Edits to a helical minibinder against a bacterial pyridoxal phosphate homeostasis protein

The starting design was an 81-residue minibinder that laid two helices across a surface of bacterial pyridoxal phosphate homeostasis protein made mostly of loops. All structures and outcomes described here are computed predictions, and none comes from an assay.

Target: MRFVMSIQSNLENLRRRISDAAQRAGRNPADIKLCVVTKTIPVARIQEAIACGVSIIGENRVHEATQKQPALGRSVEWHMIGHLQSRKARQAVELFDMVQSVDSVSTAAALEKRCAEIDRPMRVLIEVNTSHEEQKYGAPPADAERLVRQLGKMGHLRIEGLMTMAPLVSDPELARPCFRELRQTAQRLREQDFPGASFDVLSMGMSNDFEVAVEEGATLLRIGSAVFAK

Starting binder: VSELRRQFFEFMDEFMDQMEDFLEDLLDIEAELRDPRTSPATRREARRDRARTLRRRDALMRQLREFMEYFYENFRLEEQF

Computed backbone of the complex, before any changes:
């Protein structure tokens, strides 16, 4: 007989693993939030996850969020976690509570323009390329300060922290240097005391490496497959 | 279920997710490049994005090769013990 894991059971197991990793690192598990990645997941399954207490969902693509949001509503936080092209920024402002993937002035300016038009702030994270691979999205760590300063001139964007996408690796310990660099980058930016910005959110860690991310200081995990696996 | 088997499914799930992201990004970029109303500046940005996106595919294929070498080597070791 094949056993099918429920979303509730998956979330309980996931929360236990998060709590264990936090305790090993001397951290309070309550400081770690879960962004459930919903790309390619049918609305009915997302509704099941929300019924199990999921309060933050992440989508990779604007058009998919457009199709899902009428049925799911805004009772949960909607995060844009995929790369956001500046031409889609207008739609993103209307759909999302946070954009985690800001890595350029042009995308930030497009977000700001729409936010100003409707007098609505947008919470953002700066995506940083901690793998140092040019083909990856994210601002180089050396450029993060310049980007933060330029966004600080924009009256409707609220920087809350940083995000990174670690490389896909066979051993999650190989992702640790990327997570550590994001934390260290956030520490340096925090010490500069940029007005109107905070660097408390560290969005890092996915299904295959989130325990390592927790040990390195992650506050927001982006997990999909571990929630929805049958 | 062995830890190695779990690692395989988690890796492959994430790999397939990233391949799907690559394909969708490429389709979006190509649609923008085909649209005659796209501004010259946006068109230049899209061409740079296309080049980066194709390099992401190459990196993903390299990562898959490295994972399969890791998986195969550790699978053989587990069978010996």

On the first helix, the binder's Asp21, Glu24, Asp28 and Glu32 formed salt bridges with the target's Lys39, Arg61, Lys88 and Arg87, respectively, while Phe11 and Glu14 rested on target Leu168. The second helix ran along the target's Glu134, Gln135 and Tyr137 and continued to its Leu168 and Ser170. Every edit below was to the binder, and each round started from the running best.

The first round combined p.Gln7Asn, p.Arg56Lys and p.Gln63Arg, and the predicted effect on binding was positive. On the second helix, Lys56 gave up the arginine's hydrogen bond to target Tyr137 but bonded to the backbone of target Glu134 and Lys136. Arg63 stayed against target Leu168, adding a hydrogen bond to its backbone and a salt bridge to target Glu133. On the first helix, Asn7 newly reached target Ser170. Backbone carbonyls are good partners for positive side chains, which may explain the gain, although the pose also shifted. All three edits were carried forward.

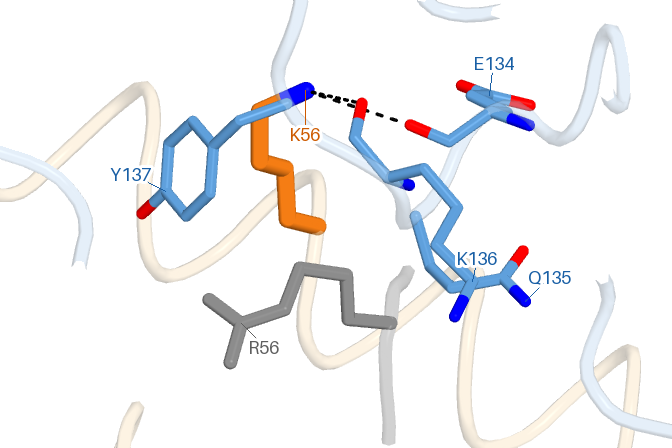
Close-up of p.Arg56Lys with target Glu134, Gln135, Lys136 and Tyr137, showing the old side chain in gray, the new one in orange and target residues in blue. Here and below, any dashes link polar atoms that lie close in one sampled model; the description keeps to bonds found in a majority of the models.

With p.Phe15His, p.Glu32Tyr and p.Ala46Arg, modelled binding deteriorated. Tyr32 lost the glutamate's salt bridge to target Arg87, and Arg46, replacing an alanine that had grazed the same arginine, found no steady partner. His15 remained marginal, and the pose moved. Removing an acid and adding a base near a positive residue plausibly weakened the attraction.

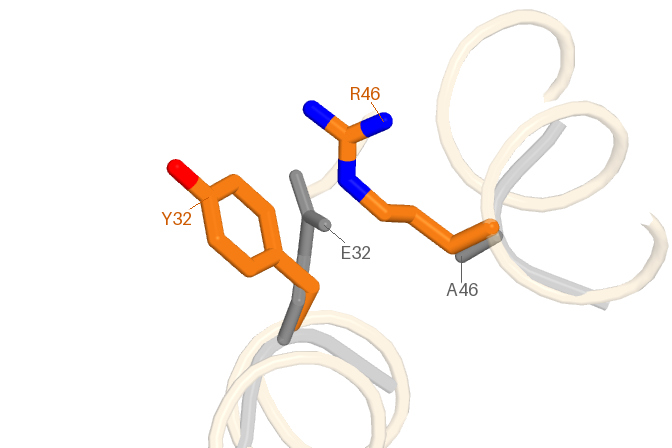
Close-up of p.Glu32Tyr and p.Ala46Arg, with the old binder laid onto the new pose and no target residue near enough to draw.

The variant carrying p.Gln18Phe and p.Asp25Trp was predicted to bind far worse than the running best. Phe18 turned glancing contacts with target Lys136 and Leu168 into firm ones, while Trp25 exchanged a salt bridge to target Arg61 for contact with target His83 and Tyr137. The added contact did not pay off, perhaps because large rings fitted poorly along this part of the first helix.

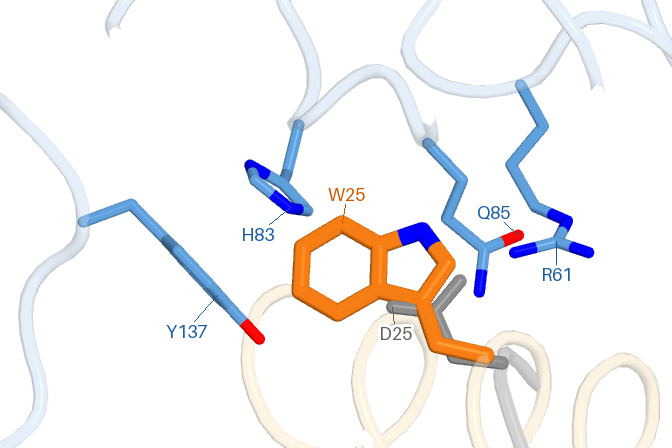
Close-up of p.Asp25Trp with target Arg61, His83, Gln85 and Tyr137.

The computed effect of p.Glu14Leu, p.Gln18Asn and p.Asp21Gln was negative. Leu14 kept the contact with target Leu168 and added target Met206, while Asn18 only brushed target Gln135. Neutral Gln21 lay against target His83 and Tyr137, losing the aspartate's salt bridge to target Lys39 and hydrogen bond to target Asn60. That lost polar anchor seemed the likeliest cost.

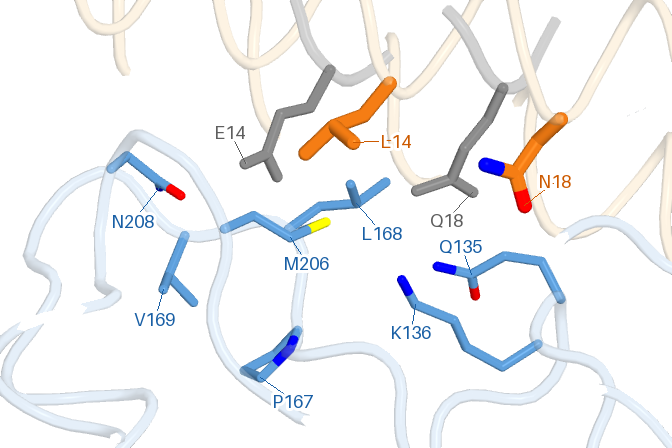
Close-up of p.Glu14Leu and p.Gln18Asn with target residues including Gln135, Leu168 and Met206.

After p.Glu32Ser and p.Ala59Val, predicted binding deteriorated sharply. Ser32 could not keep the salt bridge to target Arg87, and binder Asp49 lost its own bridge to that residue as the pose shifted. On the second helix, Ala59 had nestled against target Glu134 and Gln135, whereas Val59 met only Gln135. Either the missing charge or a branched side chain in a tight spot could have been responsible.

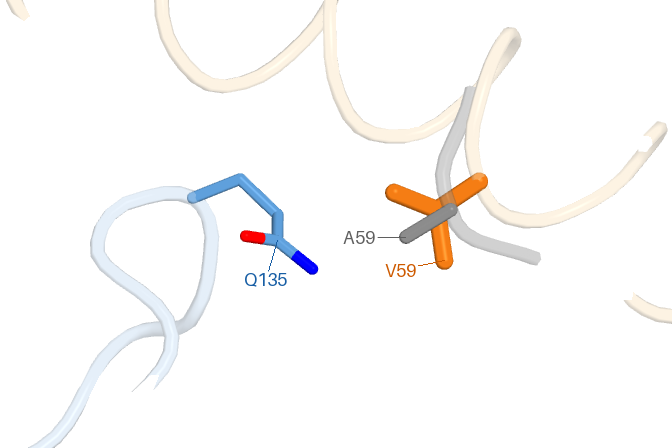
Close-up of p.Ala59Val with target Gln135, the old binder laid onto the new pose.

The next variant, with p.Glu24Asp, p.Ala59Thr and p.Arg62Gln, was judged a far worse binder in the model. Asp24 replaced a salt bridge to target Arg61 with a backbone hydrogen bond, and Gln62 lost the bridge to target Glu134. Thr59 hydrogen-bonded to target Gln135, but both it and binder Lys56 lost their hold on Glu134. Like valine, threonine branches close to the backbone, suggesting that position 59 had little spare room, though neither was tested alone.

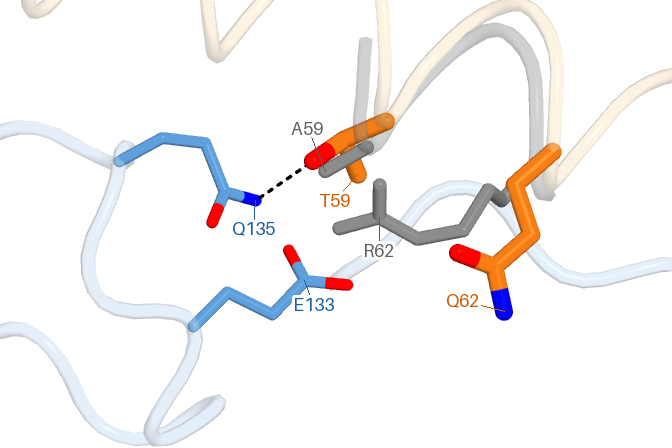
Close-up of p.Ala59Thr and p.Arg62Gln with target Glu133 and Gln135, the old binder laid onto the new pose.

Together, p.Phe8Trp, p.Asp25Tyr and p.Glu45Lys had a negative effect on predicted binding. Position 8 stayed clear of the target. Tyr25 traded the bridge to target Arg61 for contact with target Gln85, and Lys45 lost the glutamate's hydrogen bond to target Ser86. The bridge from binder Asp49 to target Arg87 also disappeared, consistent with a positive charge being unwelcome nearby.

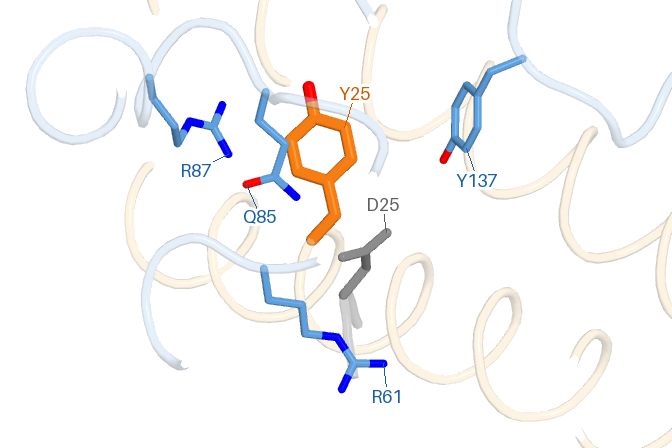
Close-up of p.Asp25Tyr with target Arg61, Gln85, Arg87 and Tyr137.

Computed binding improved after p.Asp13Glu, p.Asp25Leu and p.Glu32Asp. Position 13 had no steady partner either way. Leu25 also gave up the bridge to target Arg61 and settled against target Gln85, so that bridge was apparently dispensable, and leucine may have fitted better than a ring. The shorter Asp32 paired with both target Arg87 and Lys88, while binder Asp28 let go of Lys88. This variant became the running best.

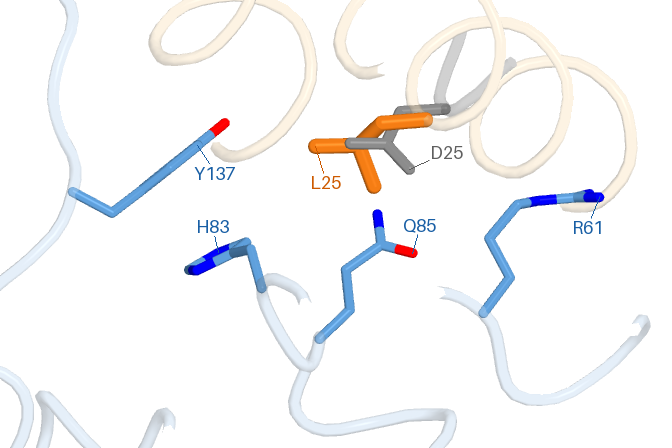
Close-up of p.Asp25Leu with target Arg61, His83, Gln85 and Tyr137.

A variant with p.Glu45Asp, p.Ala46Leu and p.Arg52Tyr, all on the second helix, was predicted to bind worse. Asp45 lost the hydrogen bond to target Ser86, probably for lack of reach. Leu46 leaned on target Arg87 as binder Thr42 lost touch with it. Tyr52 stayed against target Tyr137 but gave up the arginine's salt bridge to target Asp103. Polar contacts had been traded for nonpolar ones, apparently at a loss.

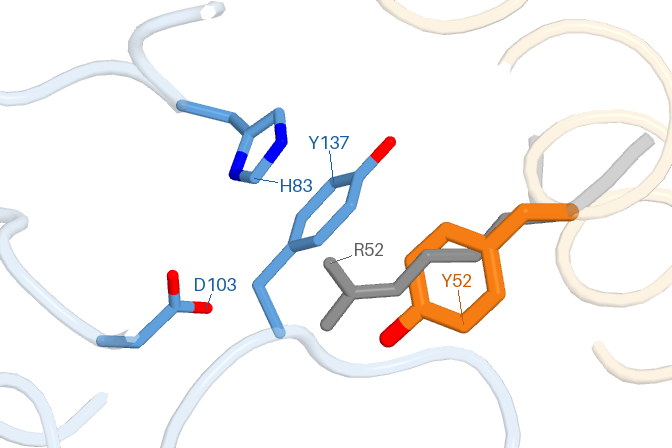
Close-up of p.Arg52Tyr with target His83, Asp103 and Tyr137.

The modelled effect of p.Phe22Leu with p.Arg52Glu was neutral, and the running best stayed unchanged. Leu22 kept the contact with target Tyr137 but not with target Gln135. Glu52 lost the bridge to target Asp103 and only skimmed Tyr137. Tolerance of this charge reversal suggested that the bridge mattered little, pointing to positions 45 and 46, or the tyrosine itself, for the previous round's decline.

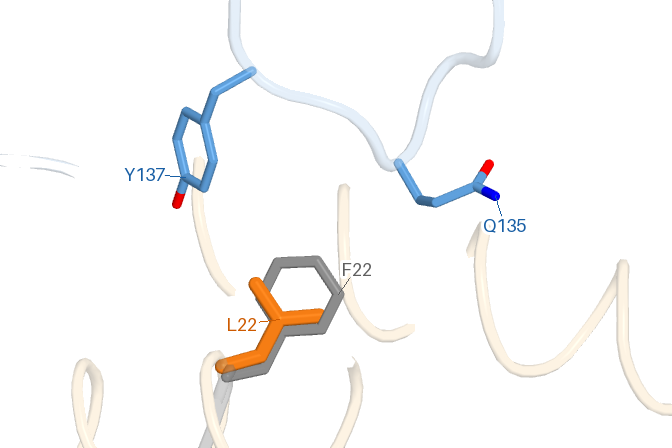
Close-up of p.Phe22Leu with target Gln135 and Tyr137.

When p.Phe22Leu was paired with p.Gln18Glu, predicted binding deteriorated greatly. Leu22 now had no steady contact, and Glu18 merely grazed target Lys136 and Leu168, much as the glutamine had. Since Leu22 had just been tolerated, suspicion fell on Glu18 or the combination. A partly buried charge without a firm partner would be costly, but the contacts did not establish that.

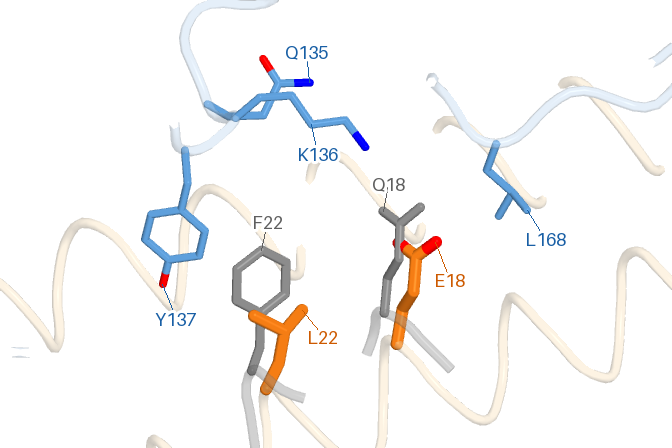
Close-up of p.Gln18Glu and p.Phe22Leu with target Gln135, Lys136, Tyr137 and Leu168.

The p.Thr53Ile and p.Lys56His variant was judged far worse in computed binding. Isoleucine has no hydroxyl, so the hydrogen bond from Thr53 to target Tyr137 vanished. His56 touched target Gln135 and Lys136 without the lysine's backbone hydrogen bonds, and binder Phe22 came away from target Gln135 and Tyr137. A short, mostly neutral ring was probably a poor substitute for a long amine reaching into this loop.

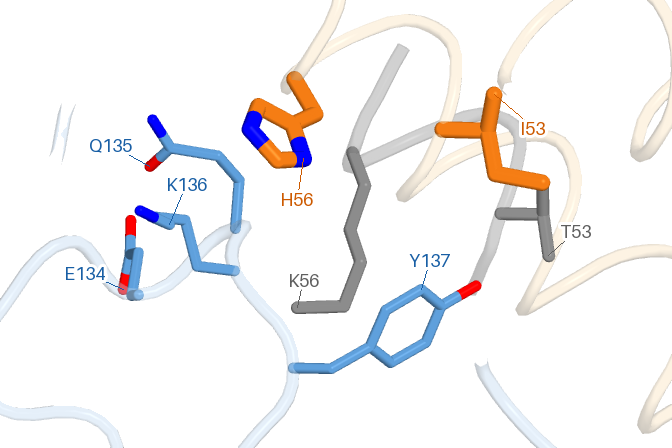
Close-up of p.Lys56His and p.Thr53Ile with target Glu134, Gln135, Lys136 and Tyr137.

The predicted effect of p.Thr42Asp and p.Leu54Glu was positive. Asp42 lay against target Arg87 as the threonine had, and position 54 remained out of contact. Nearby, binder Glu45 gained a salt bridge to Arg87 and hydrogen bonds to the backbone of target Ser86 and Arg87. Extra negative charge may have helped seat the second helix against this basic patch. Both edits were kept.

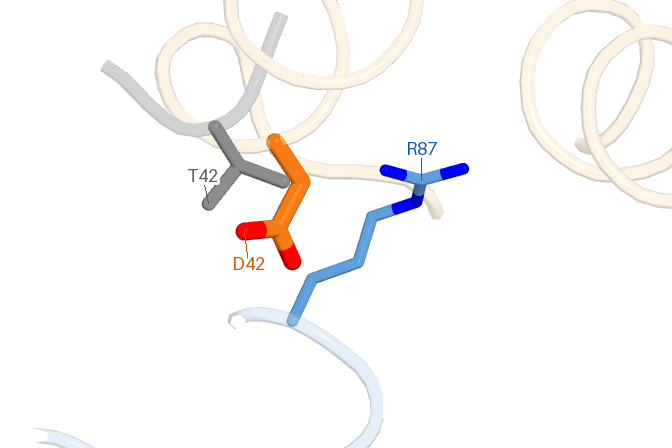
Close-up of p.Thr42Asp with target Arg87.

Modelled binding improved with p.Glu24Gly and p.Phe67Val. By this stage Glu24 only brushed target Arg61, and the glycine did likewise. Val67 reached target Ser170, where the phenylalanine no longer had steady contact. Binder Asn7 gained a hydrogen bond to the backbone of Ser170, and binder Glu10 met target Asn208. Smaller side chains may have let this end sit closer, outweighing the loss of Glu45's salt bridge and Thr53's hydrogen bond. Both edits were carried forward.

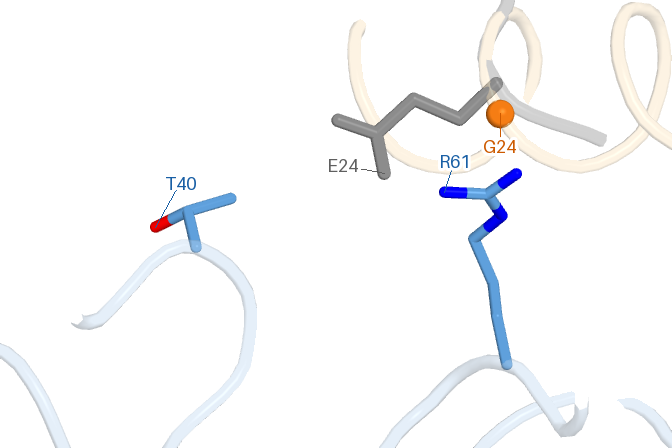
Close-up of p.Glu24Gly with target Thr40 and Arg61.

The variant with p.Asp42Gly, p.Leu60Gln and p.Phe71His was predicted to bind worse. Gly42 all but left target Arg87, and His71 kept little of the phenylalanine's contact with target Ser170. Gln60 added a hydrogen bond to target Gln135, but binder Phe22 lost contact with that residue. The new bond apparently failed to offset looser contact at both ends of the second helix.

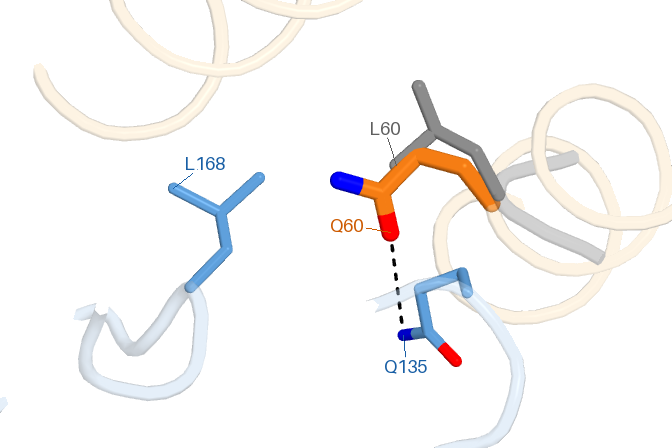
Close-up of p.Leu60Gln with target Gln135 and Leu168.

The computed effect of p.Glu10Ser, p.Leu25His and p.Asp28Lys was negative. Ser10 added a hydrogen bond to target Asn208, but His25 only skimmed target Tyr137, against which the leucine had come to rest. Asp28 had by now paired with target Arg61, and Lys28 lost that bridge and lay against target His63. Both the reversed charge and the ring at position 25 were plausible costs.

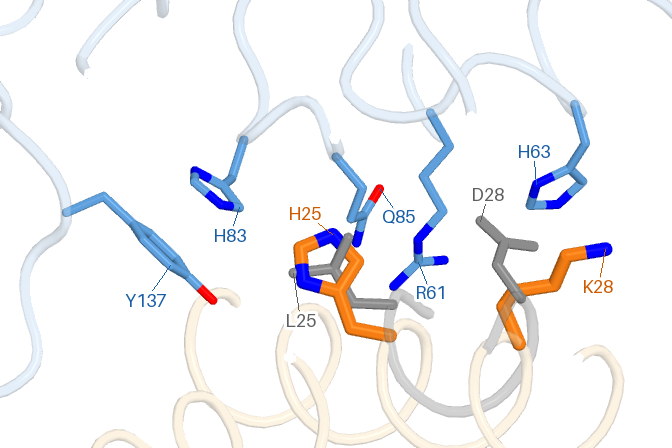
Close-up of p.Leu25His and p.Asp28Lys with target Arg61, His63, His83, Gln85 and Tyr137.

After p.Glu14Asp, p.Asp49Asn and p.Tyr70Ser, predicted binding deteriorated. Asp14 still touched target Leu168. Neutral Asn49 swapped the salt bridge to target Arg87 for a hydrogen bond to target Gln85, and Ser70 lost the tyrosine's contact with target Ser170. Those losses offered the simplest explanation.

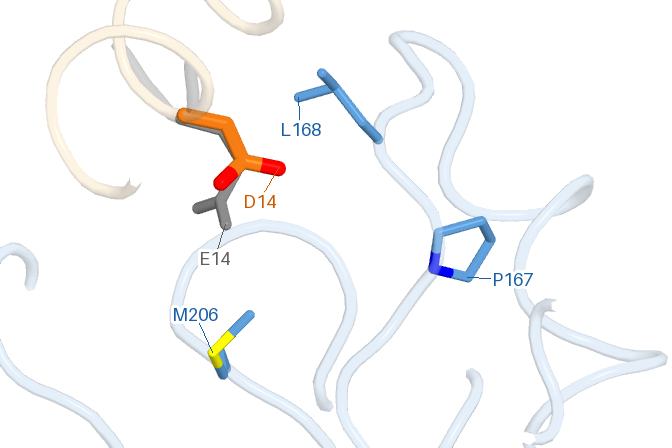
Close-up of p.Glu14Asp with target Pro167, Leu168 and Met206.

The best design overall was the one reached with p.Glu24Gly and p.Phe67Val. It also carried p.Gln7Asn, p.Asp13Glu, p.Asp25Leu, p.Glu32Asp, p.Thr42Asp, p.Leu54Glu, p.Arg56Lys and p.Gln63Arg. It was predicted to bind far better than the start, and its interface was modelled with confidence.

Final binder: VSELRRNFFEFMEEFMDQMEDFLGLLLDIEADLRDPRTSPADRREARRDRARTERKRDALMRRLREVMEYFYENFRLEEQF

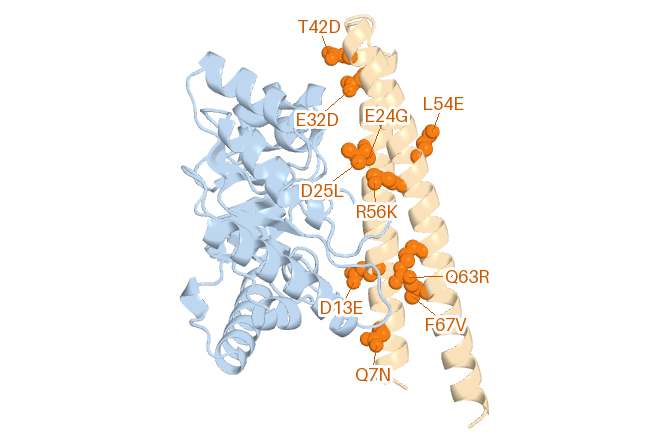
The whole final complex, with the target in pale blue, the binder in pale orange and side chains that differ from the start as orange spheres.

Because edits always came in groups, preferences at single positions remain inferences. The predictions favored acids facing the target's basic residues: binder Asp17 and Asp21 at Lys39, Asp28 at Arg61, Asp32 at Arg87 and Lys88, and Asp42, Glu45 and Asp49 around Arg87. Along the target's loop from Glu133 to Tyr137, they favored long positive side chains, namely binder Lys56, Arg62 and Arg63, with a small Ala59 and nonpolar Leu25 and Leu60. Binder Phe11 and Phe15 covered target Leu168, while Asn7, Val67, Tyr70 and Phe71 gathered around target Ser170.

The predictions argued against removing acids or adding bases near target Arg87, and against rings at binder position 25, branching at 59, histidine at 56 and replacing Gln18. Added bulk or a new hydrogen bond was not enough in itself, and the favored designs combined matched charges and bonds to the target's loop backbone with side chains small enough to let the helices lie close.